Engineer: The target is a Knr4/Smi1-like domain-containing protein: MTPEDRKSLLVDFNGNPPATPASLRLFEMTAGLALPQDYVDFLRYENGGEGFIGSAYLILWRVEELLELNRAYQVTDYAPGLLLFGSDGGGEAFAFDRRSDIAPVVLVPFVGMDLKLIRPLASTFTAFLEAMPRLSI

The starting binder is a nanobody, numbered sequentially along its chain: EVQLVESGGGLVQAGGSLGLSCSASGLTISDYSLGWYRQAPGKQREFVARIRDDDRLYYADTVKGRFTISRDNAKNTVYLQMNSLKPEDTAVYYCSSSYRGAFFYWGQGTLVTVSS

Analyst: All the structures and binding effects here are computed predictions, not measurements.

Engineer: Categorise the binder edit S98D: affinity-enhancing, affinity-reducing, or affinity-neutral.

Analyst: Affinity-enhancing, by prediction, so this becomes the working design. Neither Ser98 in CDR3 nor the negatively charged aspartate replacing it keeps a steady hold on the target, so the contacts don't explain the gain.

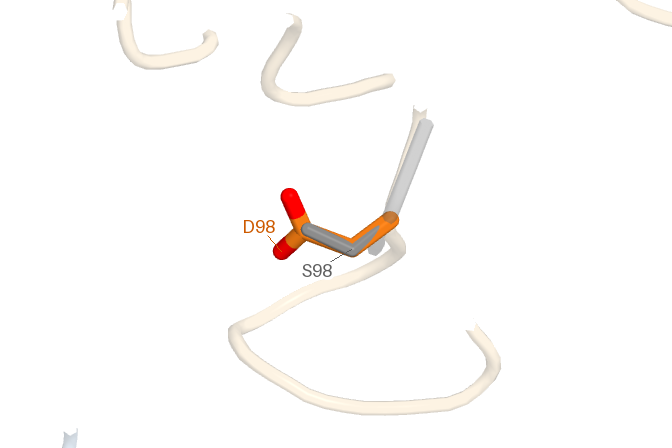
S98D is shown with the old side chain gray and the new one orange; target residues, blue in close-ups, are too distant to appear here. The close-ups each come from a single predicted structure, whose polar contacts are dashed; the text counts only contacts that most of the models share.

Engineer: How does Y59L/F103Y fare against the target compared with the working design?

Analyst: It is predicted to fare better, and both edits carry forward. In CDR2, Leu59 only grazes target Phe52, as tyrosine did. In CDR3, Tyr103 adds a hydroxyl to the ring, keeping the packing against target Leu69 and Ala72 and the backbone hydrogen bond to target Tyr73, but no longer packing against Tyr73. No new contact explains the gain, and neither edit can be credited alone.

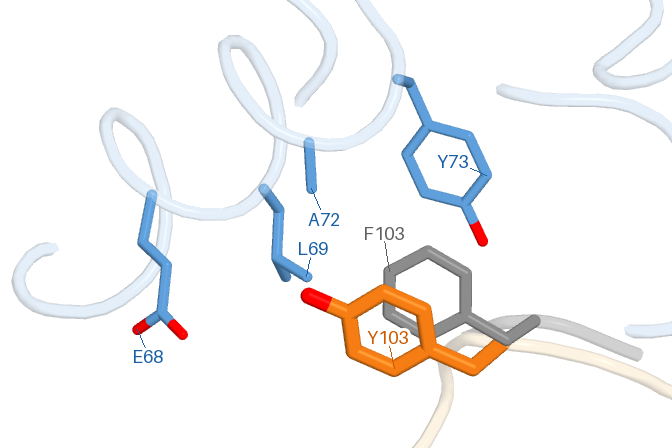
F103Y is shown with target Glu68, Leu69, Ala72 and Tyr73.

Engineer: Does R52N/R56F/G101K bind less well than the working design?

Analyst: Yes, less well in the prediction, so it is set aside. In CDR2, Asn52 trades a salt bridge to target Glu50 for a hydrogen bond, and Phe56 hardly reaches target Asn14, where arginine packed. In CDR3, Lys101 loses glycine's backbone hydrogen bond to target Trp61. The binder shifts, gaining hydrogen bonds to the target's Asp88–Gly90 backbone but losing packing against target Ile59 and Leu69.

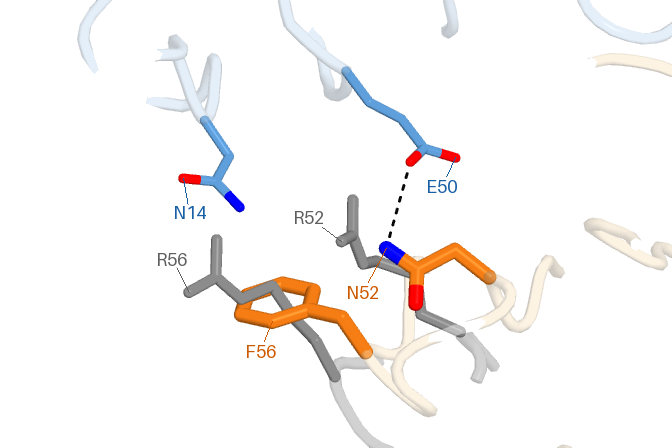
R52N/R56F is shown with target Asn14 and Glu50.

Engineer: Briefly: R56S/Y58H/A102W and binding?

Analyst: Predicted to impair it greatly. The variant has no reliable placement on the target, so its contacts are unknown. In the working design, CDR2's Tyr58 hydrogen-bonds to target Asn14 and lies against target Glu50, Gly51, Phe52 and Tyr57, while CDR3's Ala102 touches target Leu69. Histidine may cover that strand surface poorly, or tryptophan may crowd the helix, but the three edits can't be separated.

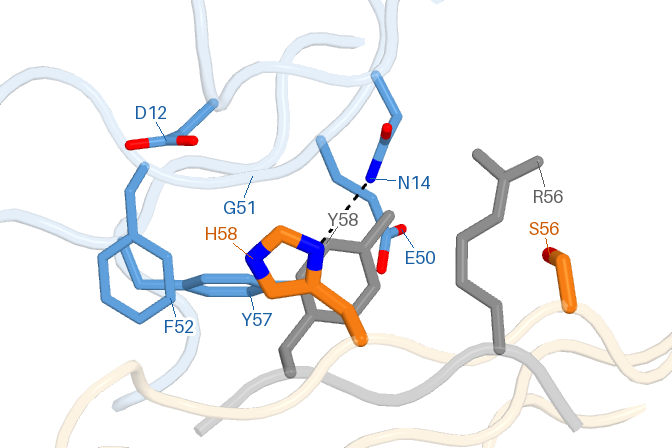
R56S/Y58H is shown with target Asp12, Asn14, Glu50, Gly51, Phe52 and Tyr57.

Engineer: How would you categorise Y58R/G101V/A102L?

Analyst: Strongly affinity-reducing, as computed, with no dependable bound arrangement. A flexible, charged arginine replaces the broadly packed ring of binder Tyr58, while CDR3 gains bulk where it met target Trp61 and Leu69. Either change could plausibly spoil the fit.

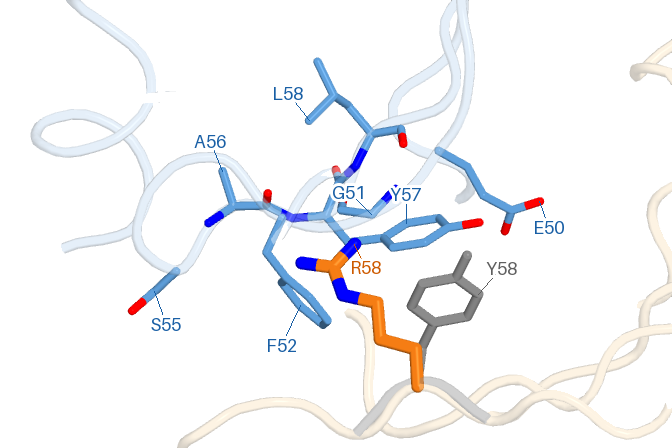
Y58R is laid onto the earlier design's pose, near target residues including Glu50, Gly51, Phe52 and Tyr57.

Engineer: How does R52N/Y58R compare with the working design?

Analyst: It is expected to fare far worse, and again cannot be placed with confidence. CDR3 is unchanged this time, so altering CDR2 is enough. Both original side chains touch target Glu50, and removing the salt bridge and the aromatic ring together may leave that strand poorly held.

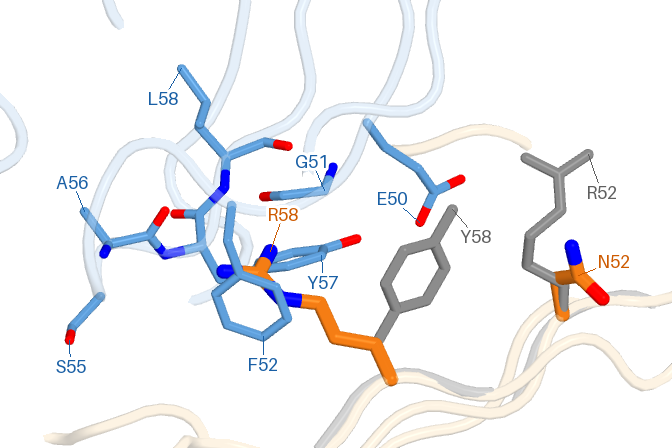
R52N/Y58R is laid onto the earlier design's pose, near target residues including Glu50, Phe52 and Tyr57.

Engineer: Does G101K alone bind less well than the working design?

Analyst: Yes, predicted binding is much weaker. The backbone hydrogen bond to target Trp61 goes, and the lysine finds no lasting partner. Binder Ala102 and Tyr103 come off target Leu69, and binder Arg52 stops packing against target Glu50. New contacts with target Tyr73 and Phe110 don't compensate. In this setting, the long, charged side chain seems to displace CDR3.

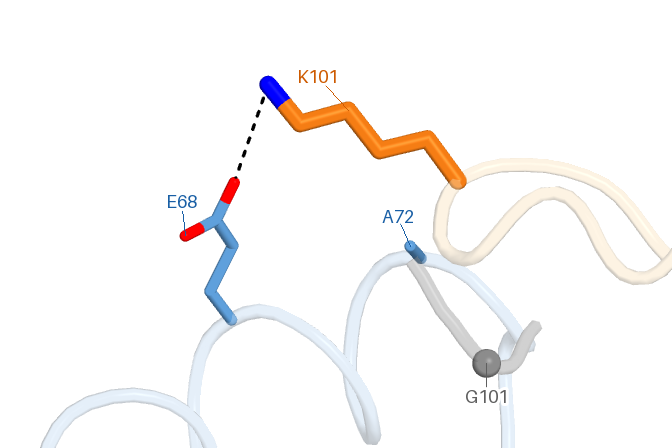
G101K is shown with target Glu68 and Ala72, with the old binder laid onto the new pose.

Engineer: Briefly: R50L/Y103K and binding?

Analyst: A large predicted loss, with no trustworthy structure of the complex. Arg50 in CDR2 forms a salt bridge with target Glu50 and a hydrogen bond with target Tyr57, and leucine's side chain can make neither. Lysine also replaces the ring that rests on target Leu69 and Ala72. Either loss could be responsible.

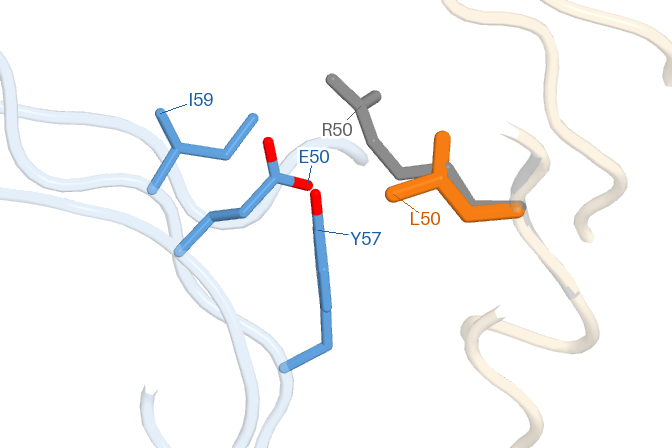
R50L is laid onto the earlier design's pose, with target Glu50, Tyr57 and Ile59.

Engineer: Is R56Y/Y58H affinity-enhancing, affinity-reducing, or affinity-neutral?

Analyst: Strongly affinity-reducing in the prediction. Binder His58 still packs against target Glu50, Phe52 and Tyr57, but loses the contact with Gly51 and the hydrogen bond to Asn14. Binder Tyr56 merely brushes that asparagine, and binder Arg52 loses its salt bridge. The smaller histidine probably cannot span tyrosine's whole patch, though R56Y may contribute.

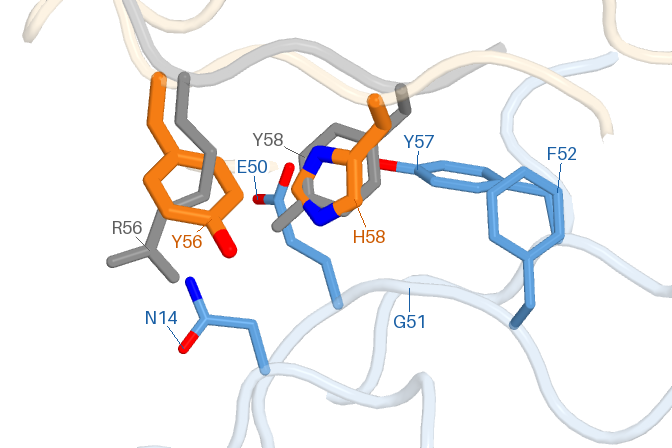
R56Y/Y58H is shown with target Asn14, Glu50, Gly51, Phe52 and Tyr57.

Engineer: How does D31G/L59Y/Y103L fare against the working design?

Analyst: It fares worse, as modelled. Position 31 in CDR1 has no stable target contact either way, and position 59 still only skims target Phe52. Binder Leu103 keeps the backbone hydrogen bond and packs against target Tyr73, but leaves target Leu69 and Ala72. That may be the cost, although reverting position 59 could also matter.

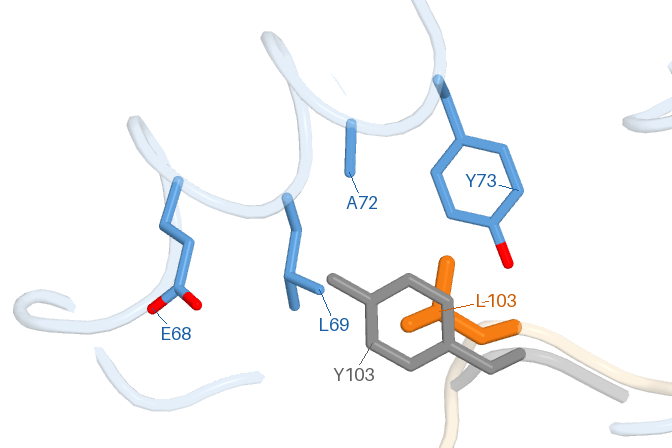
Y103L is shown with target Glu68, Leu69, Ala72 and Tyr73.

Engineer: Does F104Y bind the target less well?

Analyst: Yes, far less well, by prediction. Phe104 in CDR3 packs against target Ile59 and Gly89, whereas tyrosine keeps only Gly89. The sole difference is a hydroxyl, which suggests a snug, nonpolar site with no room or hydrogen-bond partner for it.

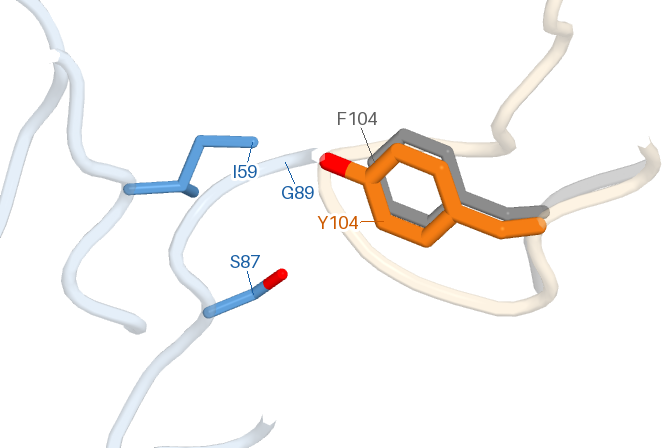
F104Y is shown with target Ile59, Ser87 and Gly89.

Engineer: Briefly: R56N and binding?

Analyst: Essentially no predicted effect, so the working design keeps Arg56. The shorter, neutral asparagine gives up the packing against target Asn14, which implies that this contact contributes little.

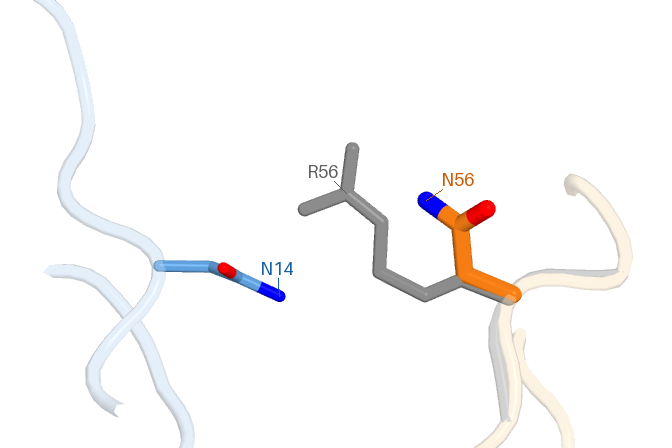
R56N is shown with target Asn14.

Engineer: Categorise R52P/Y103H by its effect on affinity.

Analyst: Affinity-reducing, as computed. Binder Pro52 still touches target Glu50 but has no charge for a salt bridge. Binder His103, like leucine before it, keeps its backbone hydrogen bond and packs against target Tyr73 instead of Leu69 and Ala72. Either edit could account for the decline.

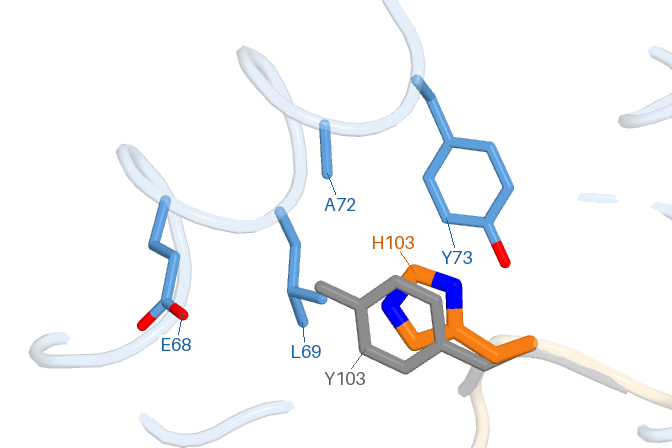
Y103H is shown with target Glu68, Leu69, Ala72 and Tyr73.

Engineer: How does D31S/R52N/G101K fare compared with the working design?

Analyst: It is predicted to fare better, and all three edits carry forward. Binder Lys101 now keeps the backbone hydrogen bond to target Trp61, packs against target Glu50 and Ile59, and forms a salt bridge with Glu50. Binder Asn52 and Tyr58 both hydrogen-bond to that glutamate, while Ser31 makes no steady contact.

Removing binder Arg52 may free the glutamate for the lysine. Yet the same pair lost ground in R52N/R56F/G101K, so position 31 or 56 also matters, in a way their contacts don't reveal.

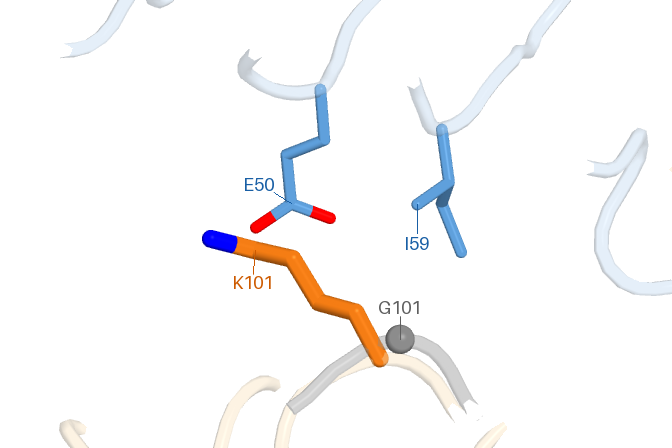
G101K is shown with target Glu50 and Ile59.

Engineer: Does N52R bind less well than this new working design?

Analyst: Yes, much less well in the prediction. Binder Arg52 regains its salt bridge with target Glu50, but binder Lys101 loses both its bridge and its packing there. Binder Tyr58 switches its hydrogen bond to the glutamate's backbone. This single edit supports the idea that the two positive side chains compete for one carboxylate.

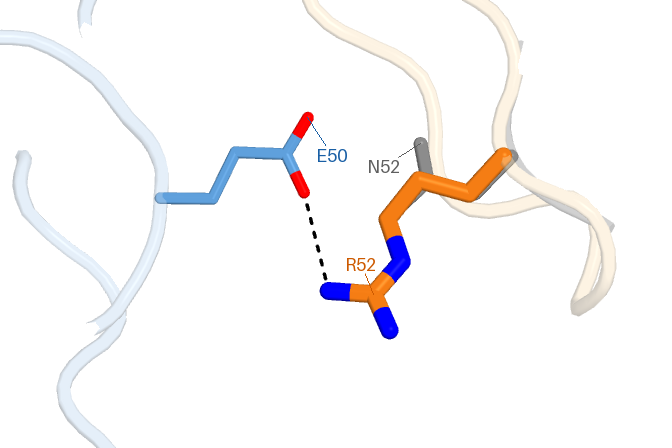
N52R is shown with target Glu50.

Engineer: Briefly: D55G/L59I and binding?

Analyst: Predicted to improve it, so both CDR2 edits join the working design. Position 55 has no lasting target contact before or after, and Ile59, like leucine, only grazes target Phe52. The gains appear elsewhere: framework Arg45 hydrogen-bonds to the backbone of target Gly90, binder Ala102 meets target Trp61, and binder Phe104 meets target Ser87. The effect is presumably indirect and can't be assigned to either edit.

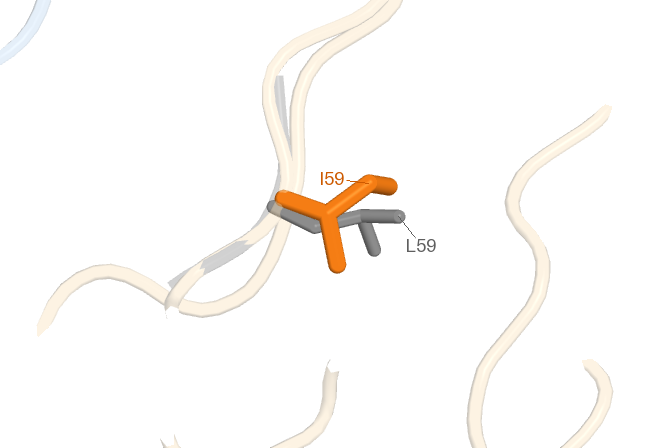
L59I is shown with no target residue near enough to draw.

Engineer: Categorise N52Y/A102L: enhancing, reducing, or neutral.

Analyst: Strongly affinity-reducing, as modelled, so it is dropped. Binder Tyr52 keeps a hydrogen bond to target Glu50 and adds packing, while binder Leu102 trades target Trp61 for Ala72 and Tyr73. Binder Lys101 even gains a salt bridge with target Glu65. However, binder Arg45 lets go of target Gly90, and binder Tyr58 loses its hydrogen bond to Glu50. The extra bulk may disturb contacts worth more than those it adds.

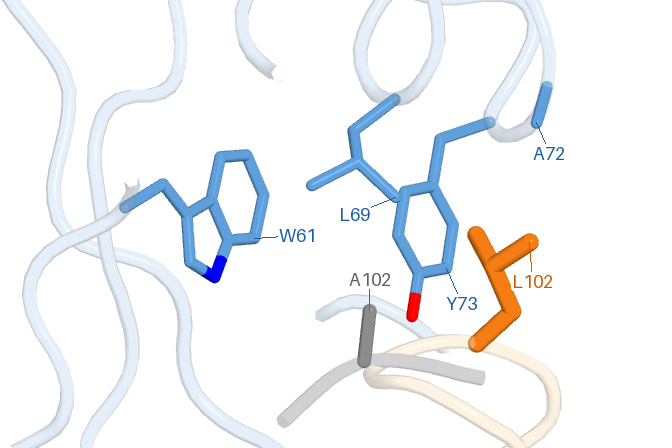
A102L is shown with target Trp61, Leu69, Ala72 and Tyr73.

Engineer: Which design is best overall?

Analyst: The one carrying D31S/R52N/D55G/Y59I/S98D/G101K/F103Y. It has a confidently modelled interface and is predicted to bind far better than the start: EVQLVESGGGLVQAGGSLGLSCSASGLTISSYSLGWYRQAPGKQREFVARINDDGRLYIADTVKGRFTISRDNAKNTVYLQMNSLKPEDTAVYYCSSDYRKAYFYWGQGTLVTVSS

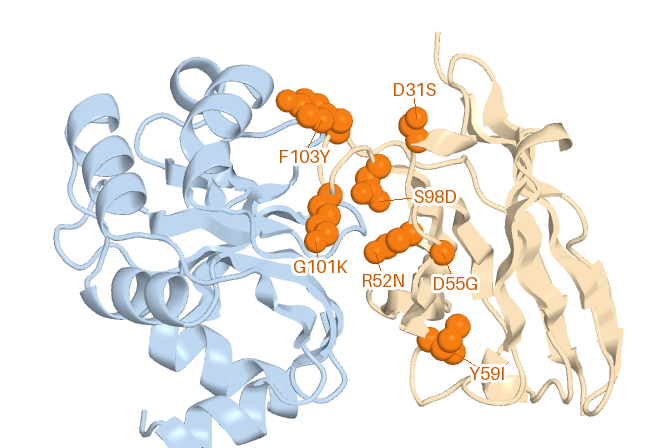
The final complex is shown with the target pale blue, the binder pale orange, and side chains that differ from the start as orange spheres.

Engineer: What does this target want from a binder?

Analyst: The predictions favor a polar network around target Glu50, with salt bridges from binder Arg50 and Lys101 and hydrogen bonds from the neutral Asn52 and Tyr58. Next to it, the aromatic binder residues Phe47 and Tyr58 cover target Phe52 and Tyr57.

In CDR3, they favor a small Ala102 against target Trp61 and Leu69, a six-membered aromatic ring at 103 against the target helix, and a nonpolar Phe104 against target Ile59. Framework Tyr37, Arg45 and Trp106 hydrogen-bond to the backbone of the target's glycine-rich loop, although no variant tests the framework.

They argue most directly against a hydroxyl at binder position 104 and against pairing Arg52 with Lys101. Replacing binder Tyr58 or Arg50, enlarging Ala102, or putting leucine, histidine or lysine at 103 also looks unfavorable, though those edits only ever appear alongside others.